# A helical minibinder against an MbtH-like protein

The starting design is a 90-residue minibinder that lays its second and third helices against an MbtH-like domain-containing protein from Gemmatimonadota. All effects on binding described here are estimated from computed structures, and none has been tested experimentally.

Target sequence: MSREANIGFQAKSPSGDEGYVIMLFPPDADGTVRYREWPCDQDPELPGHDRQARADELVRRVEEWRRAGWKFTESPIRITHWLTEGR

Starting binder: SEFVRVLKQAQKDAQGASEDARNNLKVLAEGAISLYPDLVAEKSPKRREEHRQFALEFVEAKQRYYKEQFGEDLLPESTFQRLLEIIRAV

Predicted starting complex, target first:
């Protein structure tokens, strides 16, 4: 299999005062990506929020963070390739 | 639950580790802790197996990716194997 079944990462602003932990599920057949998101300033004991977005919207969000100098636990290039792999 | 306690203990043990290790462990722990109730609550054997496989793959992938990226294990091997054992036993 050329793609991991899922991918999880943290992205934090350069100041560290804003950030998110995100766990991505495999894209649906129509290109919709389900994911769980935890804002870094949220109480860590609270459950994450279930969300969904189009893969290209998530790619744009990751690229915006990269351009703004956000720090990632996983290569943003690897994340965007994962989001678009098999398309 | 023991699964959550093992993950929380791993985070506690890593307080003195590198920032990369602490951040990646946070991702693994929050992700895995969020998946575990879905697995435990599922009553259909077929769907439970799907939840189990997803949780195993998430934990294994984070351990593998971190090793590839930094050249060291994110979780101690015994902790990693214990988490997999708990998931498999559900």
């Amino acid at each position: 299999m050329s793609r991991e079944a899922n991918i999880g990462f943290q992205a934090k602003s350069p100041s560290g005062d804003e950030g998110y932990v995100i766990m991505l599920f495999p894209p649906d057949a129509d290109g919709t990506v389900r994911y769980r998101e935890w804002p870094c300033d949220q109480d860590p004991e609270l459950p994450g929020h279930d969300r969904q977005a189009r893969a290209d919207e998530l790619v744009r969000r990751v690229e915006e963070w990269r351009r703004a100098g956000w720090k990632f636990t996983e290569s943003p290039i690897r994340i965007t390739h994962w989001l678009t792999e098999g398309r | 639950s023991e699964f959550v306690r093992v993950l929380k203990q791993a985070q506690k043990d890593a307080q003195g580790a590198s920032e990369d290790a602490r951040n990646n462990l946070k991702v693994l722990a929050e992700g895995a802790i969020s998946l575990y109730p879905d697995l435990v609550a599922e009553k259909s054997p077929k769907r439970r197996e799907e939840h189990r496989q997803f949780a195993l793959e998430f934990v294994e992938a984070k351990q593998r990716y971190y090793k590839e990226q930094f050249g060291e294990d994110l979780l101690p091997e015994s902790t990693f194997q214990r988490l997999l054992e708990i998931i498999r036993a559900v």

Helix 2 crosses the target's strands, placing binder Val27 against target Gly8, Phe9, Gln10 and Val21, and binder Ser34 and Asp38 against target Arg36. Helix 3 reaches the target loops around Asn6 and Glu74. Mutations always refer to the binder, and each is made on the running best.

## Across the target's strands and their rim

Problem: Round 1 introduces p.Gly31Met in helix 2. What follows from adding a long side chain?

Solution: A large predicted loss. Binder Gly31 only grazes target Met23 and Trp38, and with methionine no reliable binding arrangement emerges. Glycine probably lets the helix lie close to these bulky residues, so it stays.

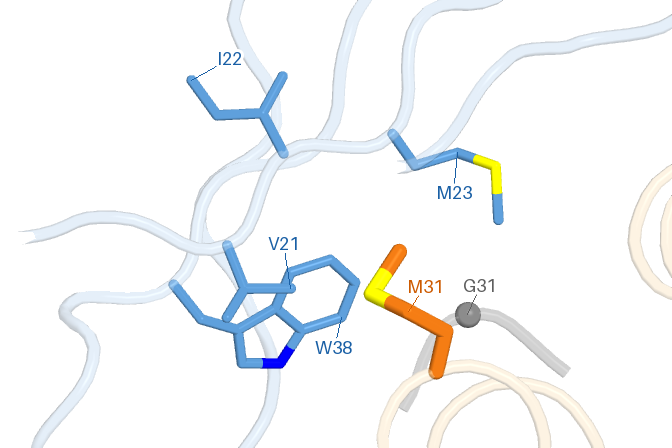
The p.Gly31Met site, with the old residue in gray, the new in orange, and target Val21, Met23 and Trp38 in blue. Here and below, any dashes link polar atoms that lie close in one sampled model; the text goes by what most predictions agree on, which may be fewer bonds.

Problem: How does p.Val27Tyr, one turn earlier, fare?

Solution: It comes out far behind in the prediction. Valine fits against target Gly8 through Gln10 and Val21, whereas the tyrosine variant cannot be placed with confidence. The ring is presumably too large for this patch.

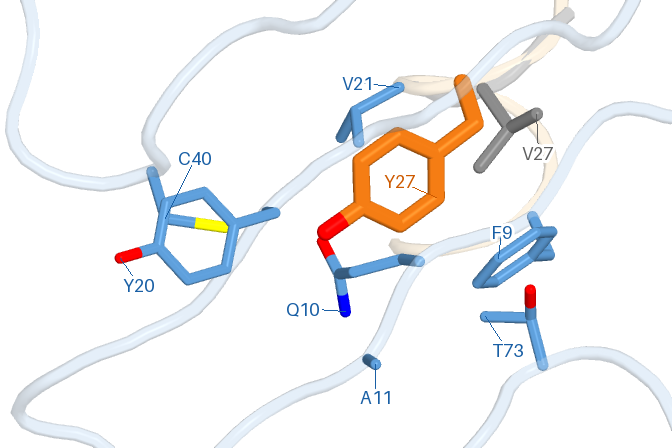
The p.Val27Tyr variant laid onto the earlier pose, near target Phe9, Gln10 and Val21.

Problem: What happens when p.Tyr65Phe and p.Glu68Lys are combined in helix 3?

Solution: The modelled interface deteriorates sharply, leaving no dependable pose. Binder Tyr65 rests on target Glu74 and Arg78 and hydrogen-bonds to the Ser75 backbone, while binder Glu68 brushes target Arg78. Losing the hydroxyl or bringing a positive charge near the arginine could matter, but the pair does not separate these effects.

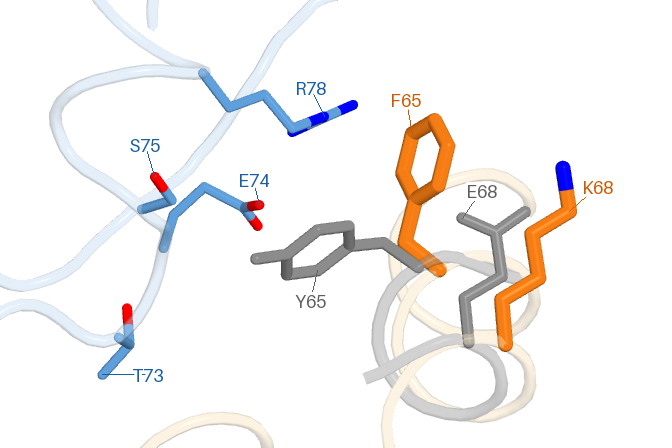
Mutations p.Tyr65Phe and p.Glu68Lys beside target Glu74, Ser75 and Arg78.

Problem: What does p.Tyr65His do on its own?

Solution: Predicted binding is about level, and the starting design remains the running best. Histidine trades tyrosine's contacts for packing and a hydrogen bond with target Glu4. Elsewhere, binder Glu19 gains a salt bridge to target Lys71, and binder Asn23 loses its hydrogen bond to target Gln10.

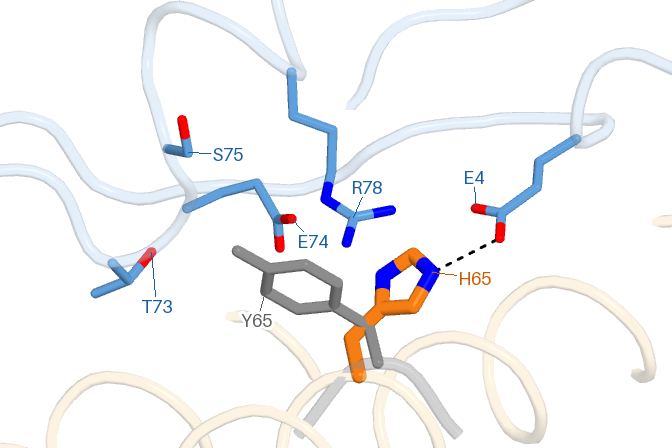
Mutation p.Tyr65His with target Glu4, Glu74 and Arg78.

Problem: In helix 2, p.Lys26Arg exchanges one positive side chain for another. What is the effect?

Solution: The modelled interface improves, and arginine is carried forward. It keeps lysine's contact with target Val21, adds packing on Cys40, and hydrogen-bonds to the target backbone at Pro39 and Cys40. Its broad guanidinium group likely suits these backbone carbonyls.

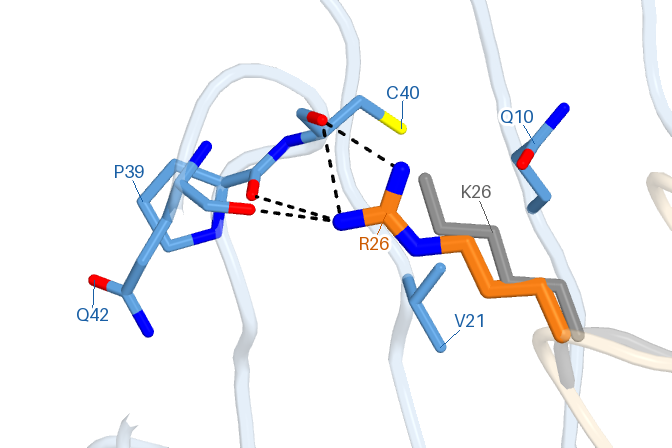
Mutation p.Lys26Arg facing target Val21, Pro39 and Cys40.

Problem: How does p.Glu30Thr, a turn further along, compare?

Solution: It is a better predicted binder and becomes the running best. Glutamate touches and hydrogen-bonds to target Trp38; threonine gives up that bond but nestles against both Trp38 and Val21, plausibly a better match for their nonpolar surfaces. Helix 1 also engages, with binder Val4 meeting target Glu45 and binder Lys8 forming a salt bridge to target Asp43.

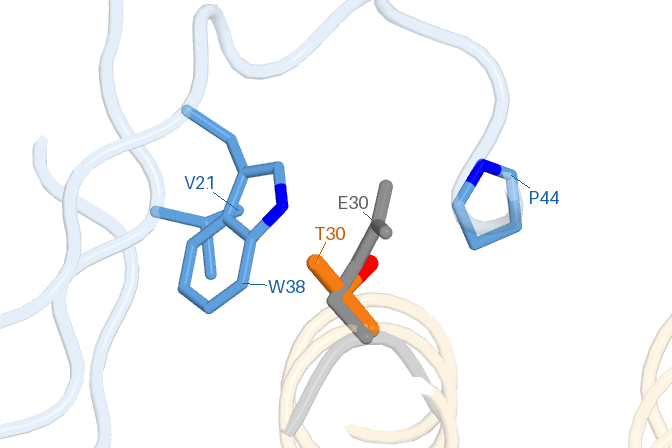
Mutation p.Glu30Thr among target Val21, Trp38 and Pro44.

## The loops around target Ala5 and Thr73

Problem: What comes of trimming a helix 3 side chain with p.Glu57Ala?

Solution: The prediction hardly moves, so glutamate stays. Alanine loses most of the packing against target Ala5, which suggests that this contact contributes little.

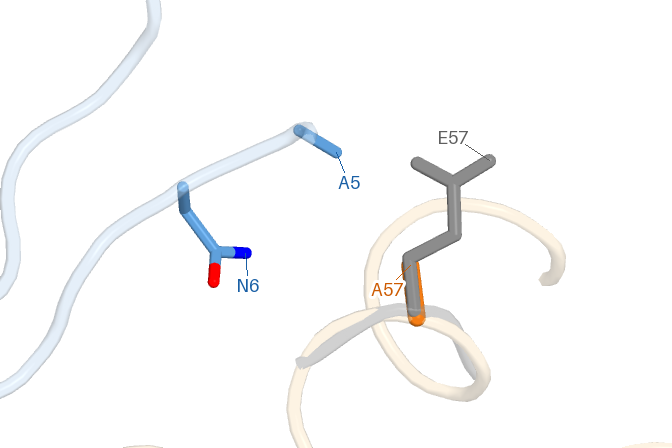
Mutation p.Glu57Ala next to target Ala5 and Asn6.

Problem: And what of removing a helix 2 side chain with p.Asn24Gly?

Solution: Predicted binding is essentially unchanged, and the mutation is set aside. Asparagine leans on target Thr73, which glycine scarcely reaches, so that contact appears dispensable.

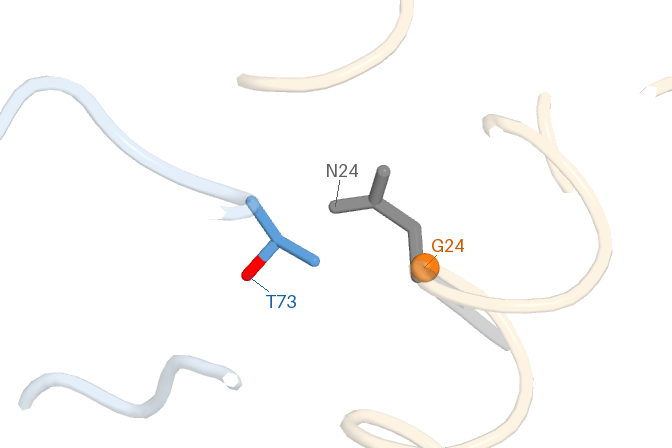
Mutation p.Asn24Gly opposite target Thr73.

Problem: In helix 3, p.Phe58Tyr adds a hydroxyl. How does the design respond?

Solution: It ties with the running best in the prediction and is not kept. Tyrosine preserves the packing on target Asn6 and Met23 and extends it to Gly8. Either aromatic ring seems to serve.

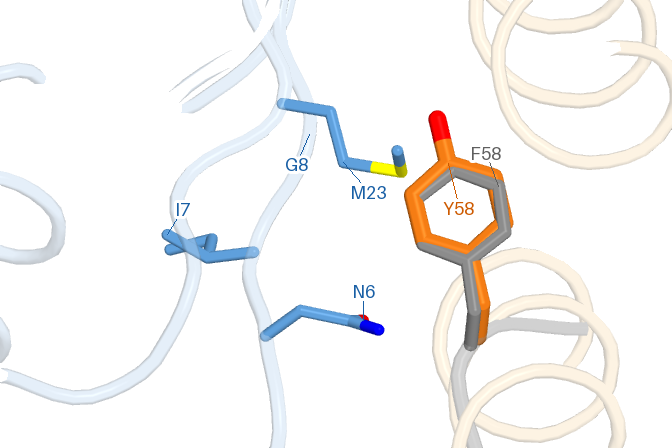
Mutation p.Phe58Tyr with target Asn6, Gly8 and Met23.

Problem: What does a shorter, neutral amide do in p.Glu57Asn?

Solution: There is no clear predicted gain or loss. Asparagine still rests on target Ala5. Binder Phe58 picks up target Gly8, while binder Arg64 loses its salt bridge to target Glu4.

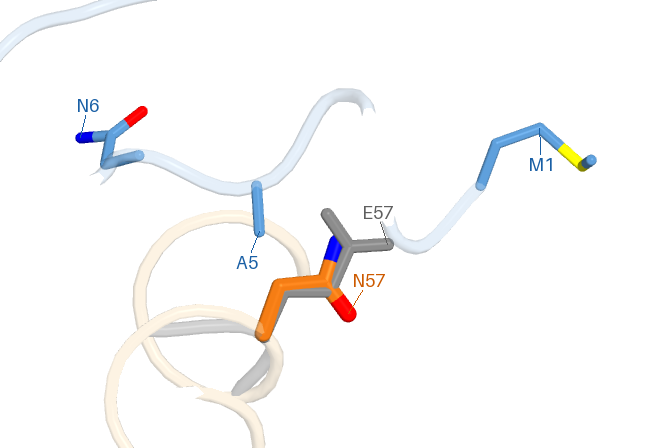
Mutation p.Glu57Asn near target Met1, Ala5 and Asn6.

Problem: What if the charge goes but the length remains, as in p.Glu57Gln?

Solution: The modelled interface holds level, although glutamine adds a hydrogen bond to the backbone of target Ala5. With alanine, asparagine and glutamine all tolerated, the position looks permissive. Binder Glu57 is retained.

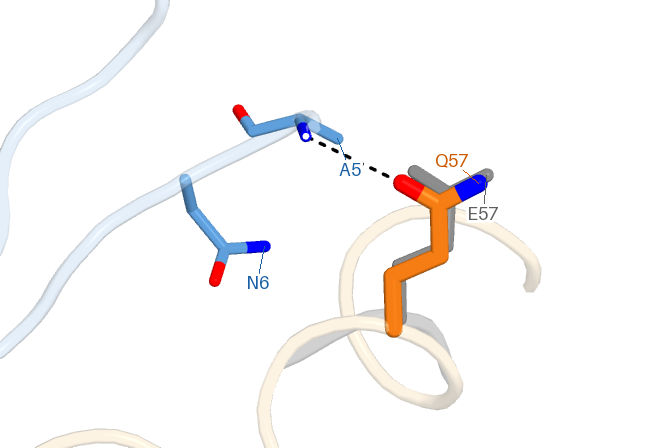
Mutation p.Glu57Gln alongside target Ala5 and Asn6.

## The target's Glu45 loop and Arg36 strand

Problem: Round 12 places a large ring on helix 2 with p.Ala29Tyr. What results?

Solution: A poorer predicted binder. Alanine barely reaches target Pro44, whereas tyrosine lies against Pro44 and Glu45 and hydrogen-bonds to the latter. However, binder Val4 and Lys8 lose their contacts with this loop, and binder Arg26 stops packing against target Cys40. The ring may displace more than it supplies.

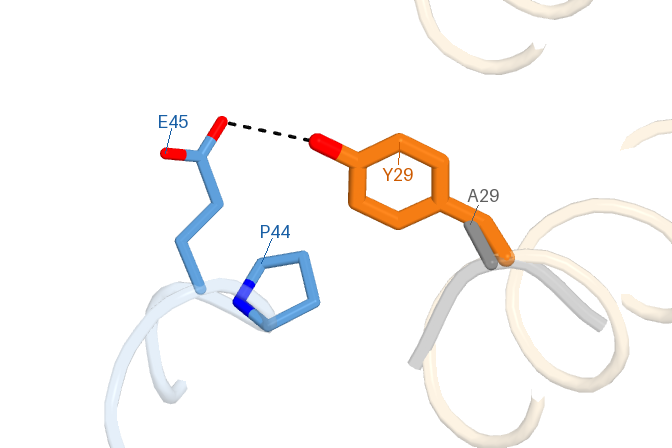
Mutation p.Ala29Tyr beside target Pro44 and Glu45.

Problem: How does p.Val4Glu in helix 1 turn out?

Solution: It comes out behind in the prediction. Valine touches target Glu45, but glutamate finds no lasting partner, perhaps because the acidic loop repels it. Binder Lys8 also loses its salt bridge to target Asp43, and binder Ile33 leaves target Pro44.

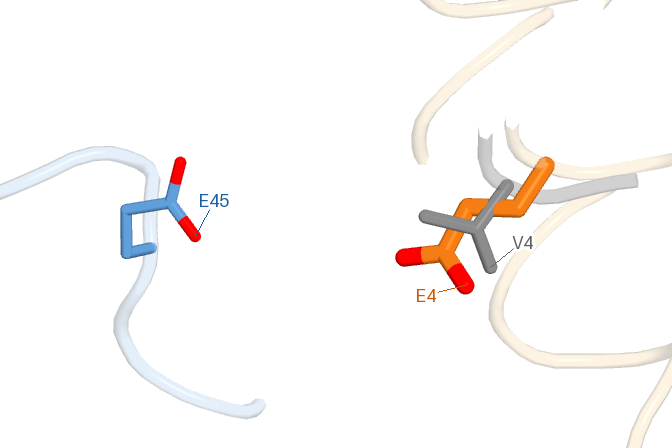
Mutation p.Val4Glu with target Glu45.

Problem: What is the joint effect of p.Ser34Glu in helix 2 and p.Phe54Leu in helix 3?

Solution: The predicted loss is large. Glutamate replaces serine's hydrogen bonds to target Arg36 with a salt bridge, while binder Asp38 loses its own bridge to that arginine. Leucine gives up phenylalanine's packing on target Ala5, Asn6, Phe25 and Pro26, and binder Leu35 also parts from Phe25. Either mutation, or both, could be responsible.

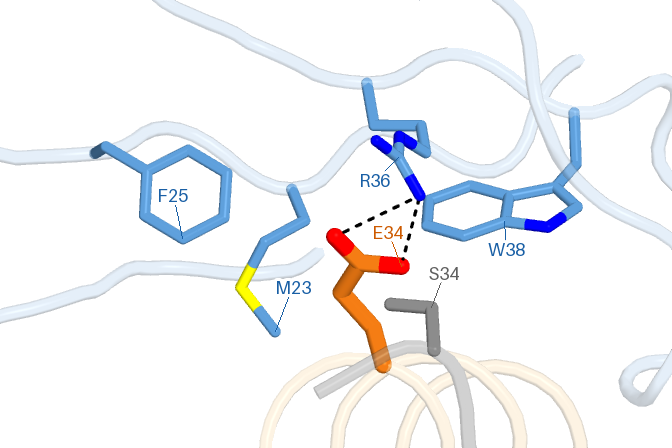
Mutation p.Ser34Glu with target Phe25, Arg36 and Trp38.

## Along binder helices 2 and 3

Problem: Does adding a charge to helix 3 with p.Gln69Glu alter the picture?

Solution: Predicted binding stays about the same, and glutamine remains. It only skims target Thr73, and glutamate makes no stable contact, as might be expected at the periphery. Binder Tyr65 gains a hydrogen bond to the backbone of target Thr73 without evident benefit.

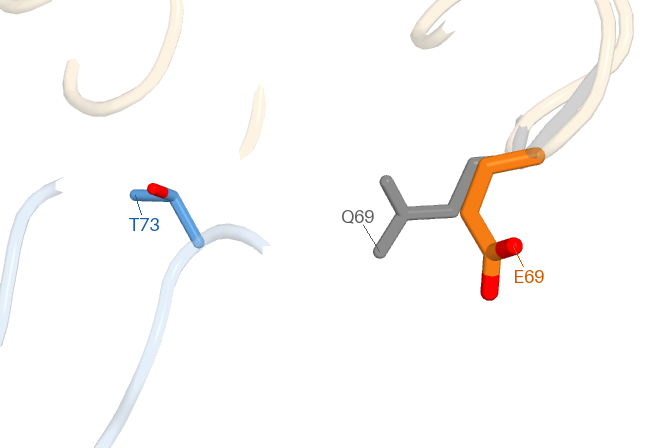
Mutation p.Gln69Glu near target Thr73.

Problem: How does the reversal p.Arg26Lys fare together with p.Tyr65Gln?

Solution: The pair draws level in the prediction and is not adopted. Lysine keeps the hydrogen bonds to target Gln10 and the Cys40 backbone but loses arginine's packing, while glutamine, like tyrosine, rests on target Arg78. Other losses include the salt bridge from binder Lys62 to target Glu74. The contacts do not explain the even result.

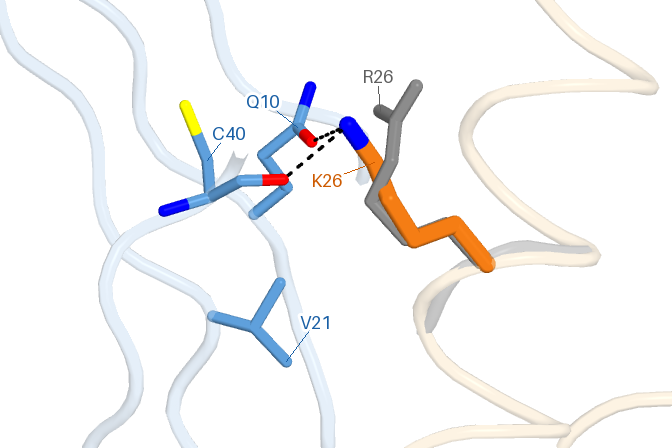
Mutation p.Arg26Lys facing target Gln10, Val21 and Cys40.

Problem: What do the adjacent helix 2 mutations p.Ile33Gln and p.Ser34Thr produce?

Solution: The modelled interface deteriorates greatly. Glutamine loses isoleucine's packing on target Pro44, and the bridge from binder Lys8 to target Asp43 disappears. Threonine keeps serine's contacts with target Arg36 and Trp38 and adds Met23. Lost nonpolar contact or crowding by the branched threonine might be the cause, but neither mutation is tested alone.

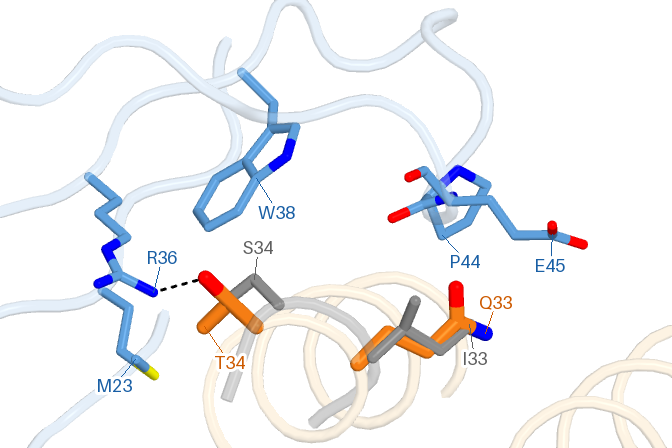
Mutations p.Ser34Thr and p.Ile33Gln with target Arg36, Trp38 and Pro44.

Problem: In helix 3, p.Phe54Glu and p.Tyr65Ser swap rings for polar side chains. What follows?

Solution: A predicted gain, and both are carried forward. Glutamate hydrogen-bonds to target Asn6 and still lies against Asn6 and Phe25, though no longer Ala5 or Pro26. Serine leaves target Arg78 and just brushes Glu74. Binder Phe58 gains target Gly8, while binder Arg64 loses its bridge to target Glu4. The new hydrogen bond may help, but the credit belongs to the pair.

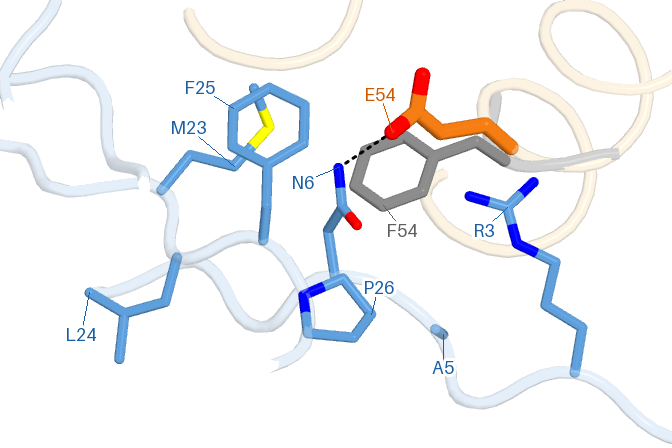
Mutation p.Phe54Glu among target Ala5, Asn6, Phe25 and Pro26.

Problem: What does p.Asn23Asp in helix 2 bring?

Solution: The prediction is much the same, so asparagine stays. Aspartate adds a hydrogen bond to the existing packing on target Gln10, and binder Glu19 pairs with target Lys71. Such polar contacts may only repay the cost of displacing water.

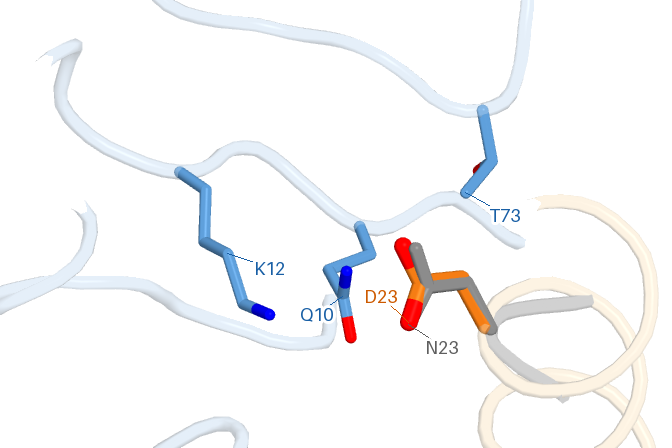
Mutation p.Asn23Asp with target Gln10, Lys12 and Thr73.

## The whole interface

The best design overall comes from round 18 and carries p.Lys26Arg, p.Glu30Thr, p.Phe54Glu and p.Tyr65Ser. It is a far better predicted binder than the start, with a confidently modelled interface.

Final binder: SEFVRVLKQAQKDAQGASEDARNNLRVLATGAISLYPDLVAEKSPKRREEHRQEALEFVEAKQRSYKEQFGEDLLPESTFQRLLEIIRAV

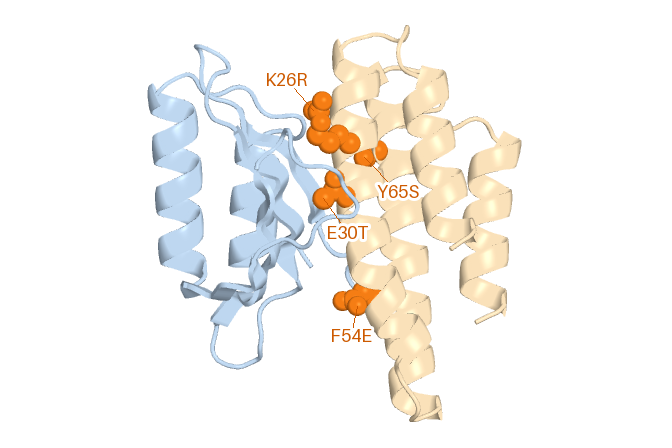
The final complex, with the target pale blue, the binder pale orange, and side chains that differ from the start as orange spheres.

The predictions favor a helix 2 that lies close to the target's strands through compact residues: binder Val27, Thr30 and Gly31. Around them, the best model places binder Leu35 on target Met23 and Phe25, and binder Ser34 and Asp38 on target Arg36. Binder position 26 suits a long hydrogen-bond donor that reaches the backbone of target Cys40. Arginine leads in the direct comparison, although lysine holds level in a later pairing.

At the target's acidic Asp43 to Glu45 loop, the predictions favor keeping the binder's nonpolar Val4 and Ile33 and positive Lys8. On helix 3, they accept either tested ring at position 58 and favor Glu54 together with Ser65. Binder positions 23, 24, 57 and 69 tolerate the changes tried.

The models disfavor bulk at binder positions 27, 29 and 31 and an acid at position 4. They also count heavily against p.Tyr65Phe with p.Glu68Lys and against both pairs that alter binder Ser34. Added contacts alone do not ensure a predicted gain, especially when they disturb the binder's hold on the target's acidic loop or Arg36.